# Antibody substitutions against a ribbon-helix-helix domain-containing protein

The target is a ribbon-helix-helix domain-containing protein.

Target sequence: MPGLRKRSVNLAGHATSVALEPEFWVVLETMAKERRISLAALIAELDTKRGESLLASFCRLSALAFVQQKAGGSKKRKPEGV

Starting antibody Fv, with each chain numbered sequentially: VH: QVQLQESGPGLVKPSETLSLTCTVSGFSVSDFNHHWVRQAPGKGLEWLGVILESGSTAYNTPFTSRLTISVDTSKNQFSLKLSSVTAADTAVYYCARAVDDKLDHWGQGTLVTVSS VL: EIVLTQSPDFQSVTPKEKVTITCRASQSVLNLLHWYQQKPDQSPKLLIKHAFTLASGIPSRFSGSGSGTDFTLTINSLEAEDAATYYCQQEYDYRTTFGQGTKLEIK

In silico complex, binder last:
Amino acid sequence: MPGLRKRSVNLAGHATSVALEPEFWVVLETMAKERRISLAALIAELDTKRGESLLASFCRLSALAFVQQKAGGSKKRKPEGV
Amino acid sequence: QVQLQESGPGLVKPSETLSLTCTVSGFSVSDFNHHWVRQAPGKGLEWLGVILESGSTAYNTPFTSRLTISVDTSKNQFSLKLSSVTAADTAVYYCARAVDDKLDHWGQGTLVTVSS
Amino acid sequence: EIVLTQSPDFQSVTPKEKVTITCRASQSVLNLLHWYQQKPDQSPKLLIKHAFTLASGIPSRFSGSGSGTDFTLTINSLEAEDAATYYCQQEYDYRTTFGQGTKLEIK
């Protein structure tokens, strides 16, 4: 079924599954590549930062924030005399 | 019945391009990340590179100028091309599937000898 | 690049003994370290994932431990079929690497 794709990750010494829509996995993979780490390493970091948020929700929000920063950064690169 | 099988010429001349194909069955090639790993005679495993589900690639540093990994979804295959080969490229070449970022299934390997 | 250094390179071992193999990473890889077994003339086989979790179908005599930079593979009561070369692999860097291998022989 379209919708969610599950991946197994190691979190705090335990294997856990994270299910996200494919579009979010694409963004998270891009984020990991820019940081020169694996997707598994990125998810482990996000798990440490999520506080009380659900990991899947935190991953989606982090992916959204990444895309928003890229779009905002592109608009702010206009030449000054415009 | 997940299976991967390497195919291609077992002998390649120096300076030419080594070309291998991995045919997969029991799953769609587009649903997983796929790796190439090689092993020179009597030596350890050397990672060559990966093609992600997205089509993006990453290569081991020594190979970035010579290596291309690609996928053909219509044939359920992925491929390796290594240009400008020398005798140092003589090895058994393995294709492998990654599930949850581990190489959980490997092909049988194919020996490629680089010699005149 | 993250370098994995295994120890020893080679070990001659007796059946029923406990065998330990180590893998040291040049920087922390968290628990993103995996072990593979390669018997003579065979493809590698995934043995342990995430430092300590047995892969499907792997006998319980195998175990793994460690985190960060220091990892150990243990074979608790060695069997003759365990004669093989063992490799660690890190998955922290987007470019994965393997250790140089540890060859076990029965004798």

All structures here are modeled, so every effect on binding is a prediction rather than a measurement.

## Round 1: heavy N33L and light L30N

With heavy N33L and light L30N, the antibody is predicted to bind far worse than the starting design, which remains the parent sequence. Heavy Asn33 in CDR-H1 grazes target Arg7, and light Leu30 in CDR-L1 grazes Ala44 on a target helix. Polar asparagine may suit that alanine less than leucine does, but the variant cannot be placed reliably, leaving the cause open.

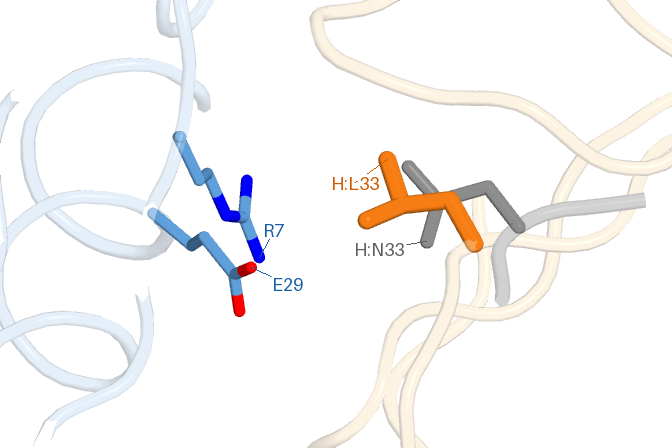
Heavy N33L, with the old side chain in gray, the new one in orange, and target Arg7 and Glu29 in blue. Each close-up shows one of several predicted models, with close polar atoms joined by dashes; the description keeps to bonds found in a majority of the models.

## Round 2: heavy D101W and light Y94D

Heavy D101W and light Y94D are predicted to be tolerated, with no clear gain, and are not kept. In CDR-H3, Trp101 rests against target Ser38, whereas aspartate only skims target Arg7 and Ala40. In CDR-L3, Asp94 loses tyrosine's contact with target Ile37 but stays against target Arg36, adding a backbone hydrogen bond. Heavy Thr57 loses its bond to target Lys33. Gains and losses may roughly cancel.

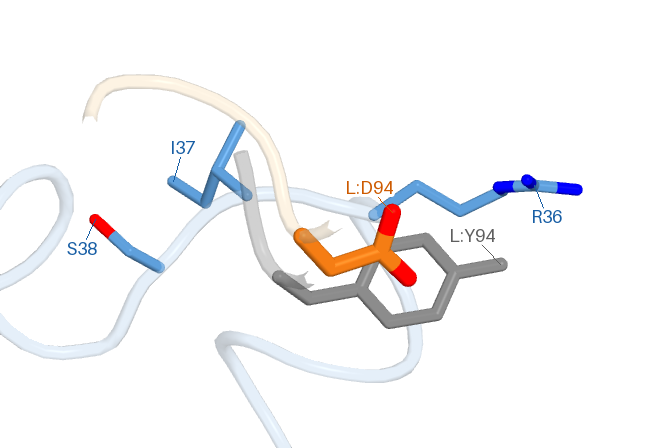
Light Y94D beside target Arg36, Ile37 and Ser38.

## Round 3: heavy N33S and heavy D100G

Heavy N33S with heavy D100G leaves predicted binding about the same, and the parent sequence stands. Neither new residue holds a steady contact. Heavy Asp100's packing and hydrogen bond with target Ser8 disappear, as does the salt bridge from heavy Glu53 to target Arg5, suggesting that these contribute little in this background.

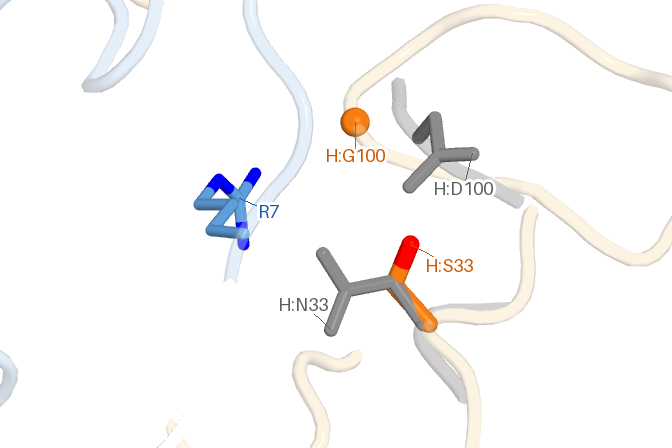
Heavy D100G and N33S near target Arg7, with the old binder overlaid on the new pose.

## Round 4: heavy N33E and light E91A

Heavy N33E and light E91A are predicted to be advantageous, and both enter the parent sequence. Light Ala91 keeps the hydrogen bond to target Ser38, which uses the antibody's backbone and needs no glutamate. Heavy Glu33 has no steady partner, while heavy Asp100 settles against target Ala40. Elsewhere, polar links to target Arg5, Lys33 and Asn10 are lost. Alanine may spare the cost of stripping water from a charged group, but neither substitution is tested alone.

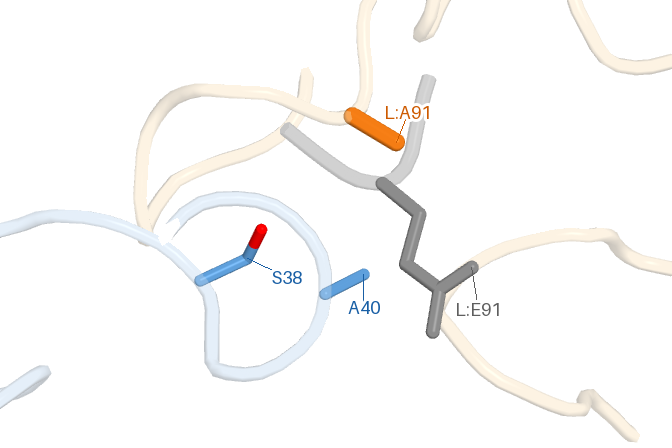
Light E91A beside target Ser38 and Ala40.

## Round 5: heavy E53D and light Y92R

The variant carrying heavy E53D and light Y92R is predicted to bind more weakly than the new parent sequence and is dropped. Light Tyr92 lies against target Ile37 and Ala41 and hydrogen-bonds to target Glu45. Arginine retains only the backbone bonds to target Ser38, so losing the ring is a plausible cost. Heavy Asp53 in CDR-H2 gains a salt bridge to target Arg5 but sits near the like charge of target Glu29.

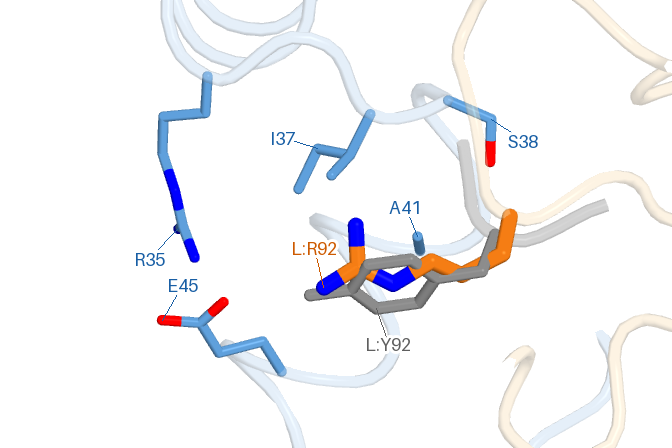
Light Y92R among target Arg35, Ile37, Ser38, Ala41 and Glu45.

## Round 6: heavy D101S and light Y94V

Combining heavy D101S with light Y94V is expected to hurt greatly, so neither is kept. In the parent sequence, light Tyr94 covers target Arg36 and Ile37 and hydrogen-bonds to that arginine, while heavy Asp101 only brushes target Ser38. No dependable complex emerges. Because aspartate is tolerated at light 94 in round 2, losing the ring is an incomplete explanation; valine's branched shape or the accompanying substitution may matter.

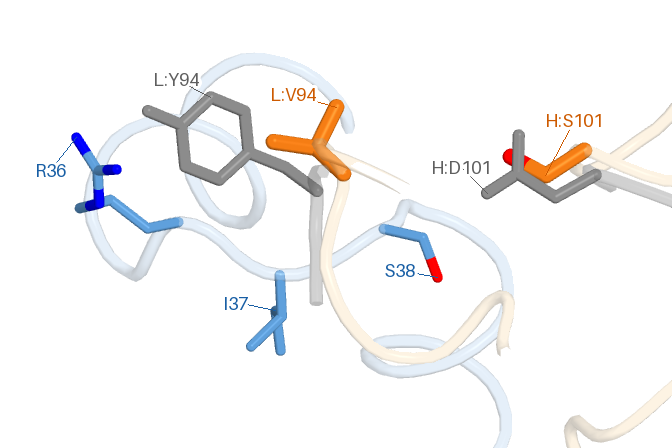
Light Y94V and heavy D101S with target Arg36, Ile37 and Ser38.

## Round 7: heavy D101N and light Y92R

Heavy D101N plus light Y92R is predicted to destabilize the complex severely and is set aside. The binding geometry is uncertain, but arginine again displaces the tyrosine that spans target Ile37, Ala41 and Glu45. The drop exceeds that of round 5, so heavy Asp101 may matter more than its slight contact suggests, although its replacement by tryptophan is tolerated in round 2.

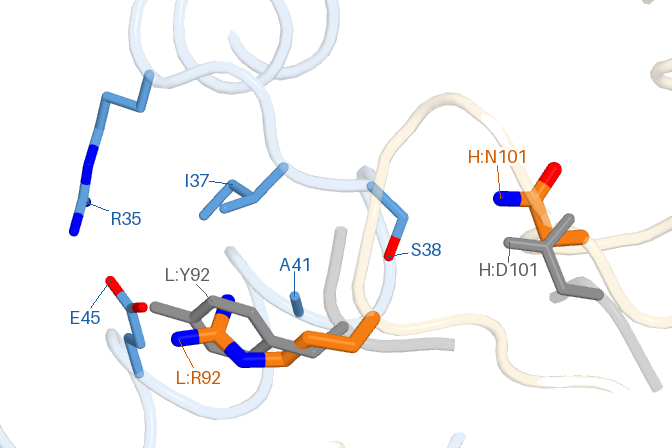
Light Y92R and heavy D101N near target Ile37, Ser38, Ala41 and Glu45.

## Round 8: heavy D100N and light L30N

Heavy D100N and light L30N give a variant predicted to bind much more weakly, leaving the parent sequence unchanged. Heavy Asp100 normally meets target Ala40, and light Leu30 skirts target Ala41, Ala44 and Glu45. The new contacts cannot be assigned with confidence. Both rounds containing L30N fare poorly, which hints at a preference for leucine beside this helix without isolating it.

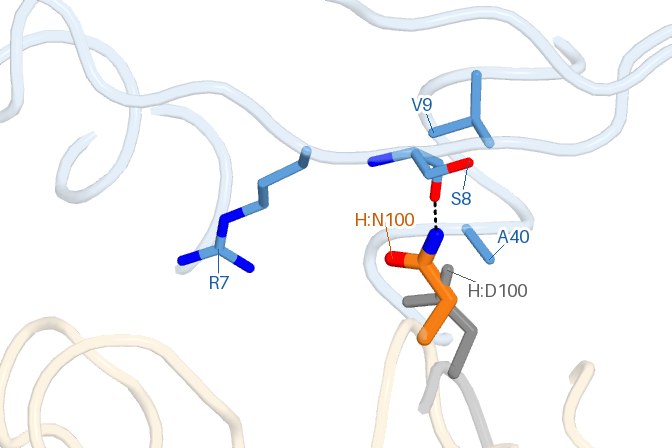
Heavy D100N with target Arg7, Ser8, Val9 and Ala40.

## Round 9: heavy S56R and light A91V

Together, heavy S56R and light A91V are predicted to be highly damaging and are discarded. Heavy Ser56 has no lasting target contact, and light Ala91 bonds to target Ser38 through its backbone. Valine's branching might distort that part of CDR-L3, though there is no trustworthy model of the variant to show it.

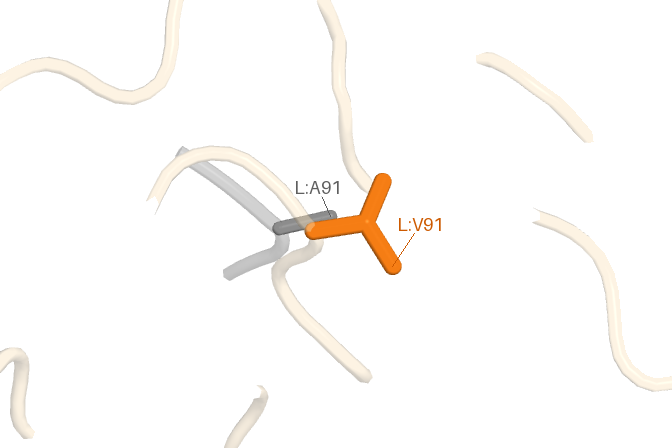
Light A91V, with no target residue close enough to draw.

## Round 10: light L32V and light A91V

With light L32V and light A91V, predicted binding is far worse, and the parent sequence stays. Light Leu32 covers target Ala40 and Ala41, whose small side chains a shorter valine may struggle to reach. The variant's placement is unresolved, however, and A91V also appears in the previous large loss, so either substitution could be responsible.

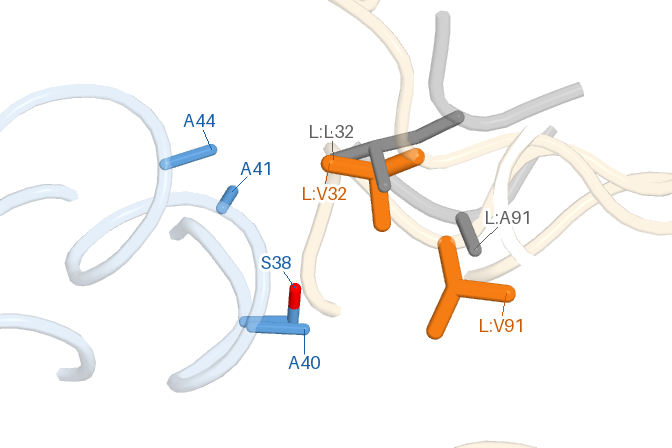
Light L32V and A91V near target Ser38, Ala40, Ala41 and Ala44.

## Round 11: heavy E53H and light F52L

Heavy E53H paired with light F52L is expected to hurt and is not carried forward. Heavy His53 gains packing and a hydrogen bond with target Arg5, and heavy Glu33 forms a salt bridge with target Arg7. In CDR-L2, though, Leu52 loses phenylalanine's contact with target Gly13, while light Tyr94 loses its backbone bond to target Arg36. Glycine exposes backbone on which a flat ring can lie, and these light-chain losses may outweigh the heavy-chain gains.

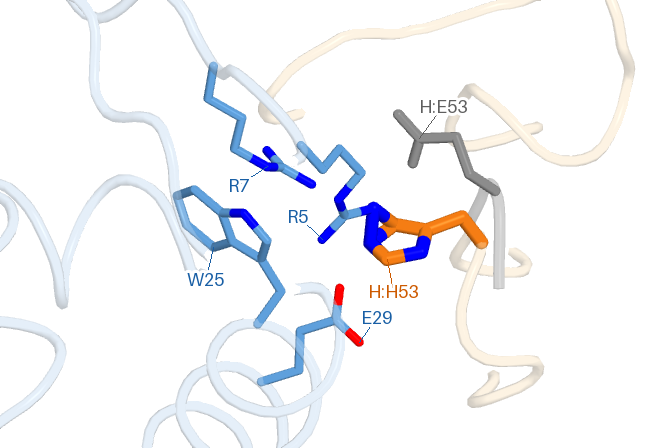
Heavy E53H among target Arg5, Arg7, Trp25 and Glu29.

## Round 12: heavy H34Y and heavy K102A

After heavy H34Y and heavy K102A, the antibody is predicted to bind worse, so both are dropped. Neither position steadily contacts the target before or after. Heavy Asp100 moves from target Ala40 to Ser8, and CDR-H2 picks up contacts with target Arg5 and Glu29. The loops may be indirectly reshaped, but the contacts do not clearly explain the result.

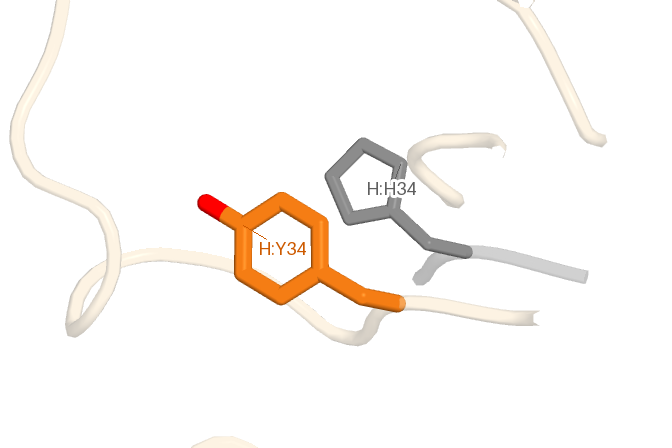
Heavy H34Y, with no target residue near enough to show.

## Round 13: heavy L52Y and light R95P

Heavy L52Y and light R95P are predicted to destabilize the complex, and the pair is not adopted. Light Pro95 removes a positive charge near target Arg36, which it just brushes, and light Leu30 and Tyr94 gain packing. Heavy 52 has no steady target contact as either leucine or tyrosine. These changes look harmless or helpful, so they leave the decline unexplained.

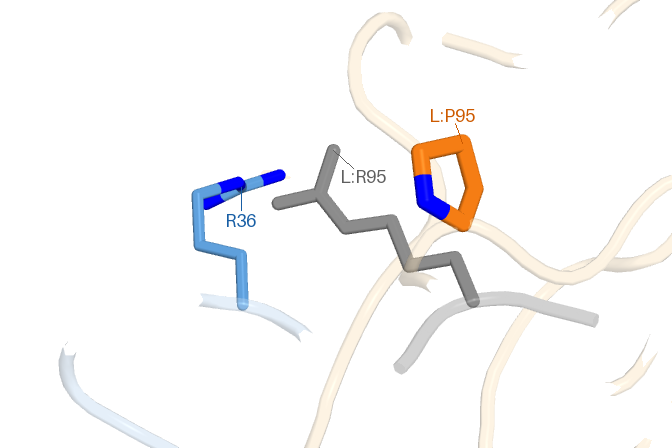
Light R95P beside target Arg36.

## Round 14: light H50Q and light Y92M

Light H50Q with light Y92M is predicted to bind far more weakly than the parent sequence, which is retained. Light His50 both rests against and hydrogen-bonds to Asn10 on the target strand, while light Tyr92 bridges the target's loop and helix. Exchanging both rings for flexible side chains may loosen these contacts, but the variant has no reliable bound arrangement to inspect.

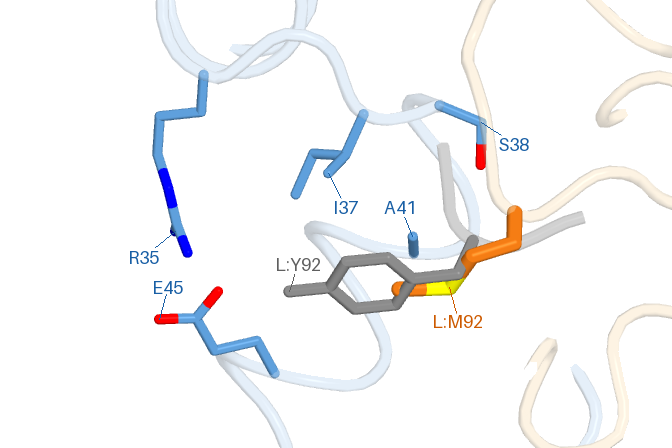
Light Y92M among target Arg35, Ile37, Ser38, Ala41 and Glu45.

## Round 15: light L32I and light F52K

Light L32I and light F52K are expected to hurt substantially, and neither is retained. Light Ile32 keeps leucine's contact with target Ala41 but loses target Ala40, as does heavy Asp100. Light Lys52 only grazes target Gly13, where phenylalanine lies against it. A new salt bridge from heavy Glu53 to target Arg7 comes with possible repulsion from target Glu29 and apparently cannot offset the poorer packing.

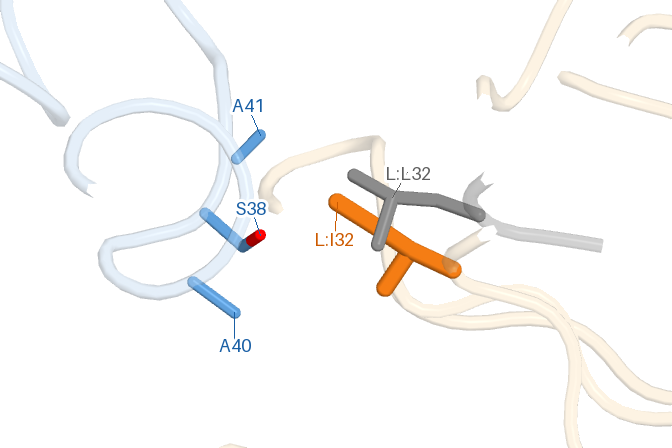
Light L32I beside target Ser38, Ala40 and Ala41.

## Round 16: light Y94F and light R95P

The pairing of light Y94F and light R95P is predicted to be very damaging, so the parent sequence holds. Phenylalanine lacks the hydroxyl with which light Tyr94 probably bonds to target Arg36, and proline restricts the neighboring backbone. Their combination may unsettle CDR-L3, although the modeled complex is too uncertain to confirm this.

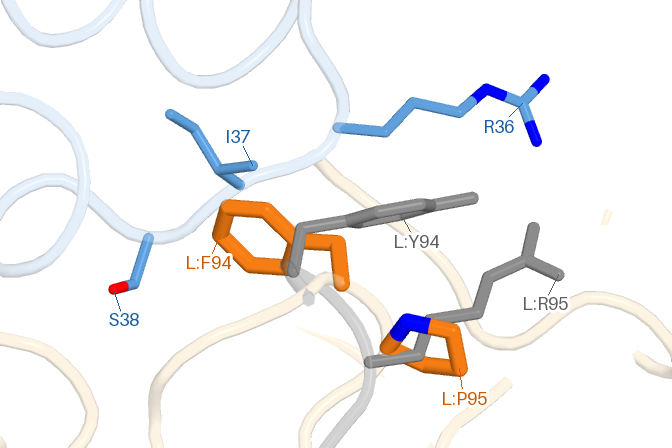
Light Y94F and R95P with target Arg36, Ile37 and Ser38.

## Round 17: light D93A and light R95P

With light D93A and light R95P, the antibody is predicted to bind more tightly and becomes the parent sequence. Light Ala93, like aspartate, only skims target Arg36, Ile37 and Ser38. Light Pro95 makes no steady contact but removes the like charge near target Arg36, and light Tyr94 shifts its packing from target Arg36 to Ser38. Since R95P also appears in two weaker variants, any benefit seems to depend on its partner, or may come from D93A itself.

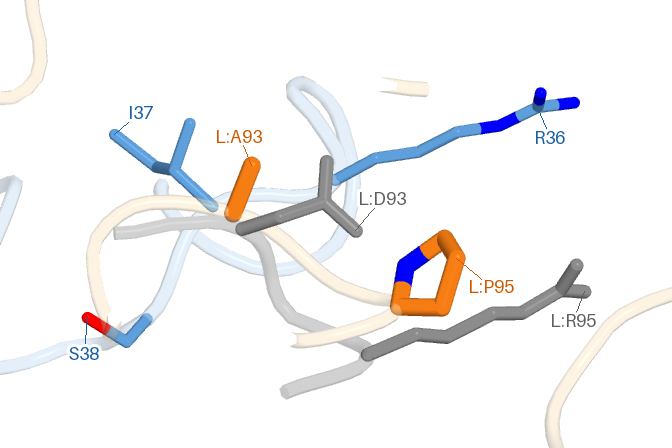
Light D93A and R95P with target Arg36, Ile37 and Ser38.

## Round 18: heavy D100G and light Y94T

Heavy D100G and light Y94T are predicted to destabilize the complex greatly and are not kept. Heavy Gly100 trades a salt bridge to target Arg7 and contact with target Ala40 for a backbone bond to target Ser8. Light Thr94 keeps its backbone bond to target Arg36 but no longer covers target Ile37 and Ser38. The antibody shifts, and light Tyr92 loses a bond to target Ser38. D100G is tolerated in round 3, so the cost may lie in Y94T or in contacts that heavy Asp100 has since acquired.

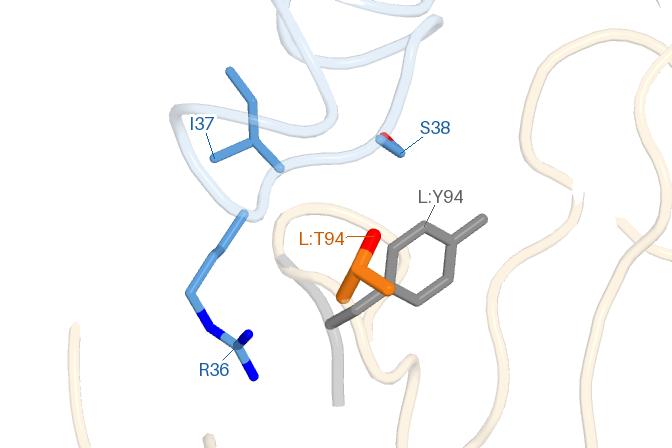
Light Y94T beside target Arg36, Ile37 and Ser38.

## Heavy N33E with light E91A, D93A and R95P

The best design combines the substitutions of rounds 4 and 17. It is predicted to bind far better than the start, with moderate confidence in its modeled interface.

Final sequence: VH: QVQLQESGPGLVKPSETLSLTCTVSGFSVSDFEHHWVRQAPGKGLEWLGVILESGSTAYNTPFTSRLTISVDTSKNQFSLKLSSVTAADTAVYYCARAVDDKLDHWGQGTLVTVSS VL: EIVLTQSPDFQSVTPKEKVTITCRASQSVLNLLHWYQQKPDQSPKLLIKHAFTLASGIPSRFSGSGSGTDFTLTINSLEAEDAATYYCQQAYAYPTTFGQGTKLEIK

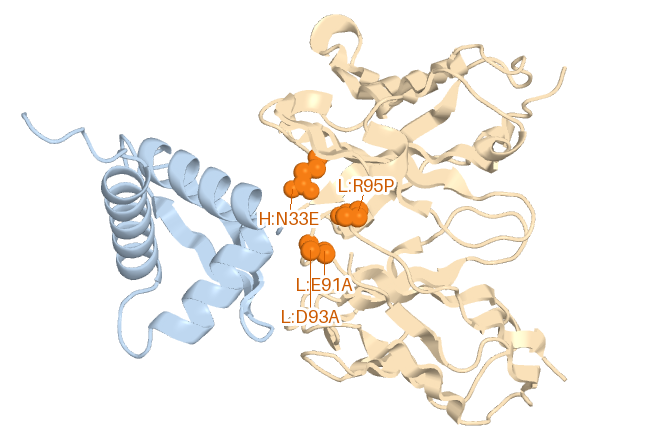
The whole final complex, with the target in pale blue, the antibody in pale orange, and side chains that differ from the start as orange spheres.

## What this target wants from a binder

The predictions favor an interface carried mainly by the light chain, although paired substitutions make each single-position preference an inference. The backbones of light 91, 92 and 94 hydrogen-bond to the target loop at Arg36 and Ser38. Tyrosine is favored at light 92, where it reaches target Ile37, Ala41 and Glu45, and at light 94, though aspartate is tolerated there in one pairing. Around them, the favored residues are compact and uncharged: light Ala91, Ala93 and Pro95.

The models also favor leucines at light 30 and 32 against the target helix, histidine at light 50 against target Asn10, and phenylalanine at light 52 over target Gly13. Heavy Asp100 supplies a negative charge for target Arg7.

The predictions argue against replacing the rings at light 50, 52 and 92 with nonaromatic side chains, placing asparagine at light 30, or introducing beta-branched residues at light 32, 91 or 94. They also give no support to trading light-chain packing for extra polar contacts from CDR-H2.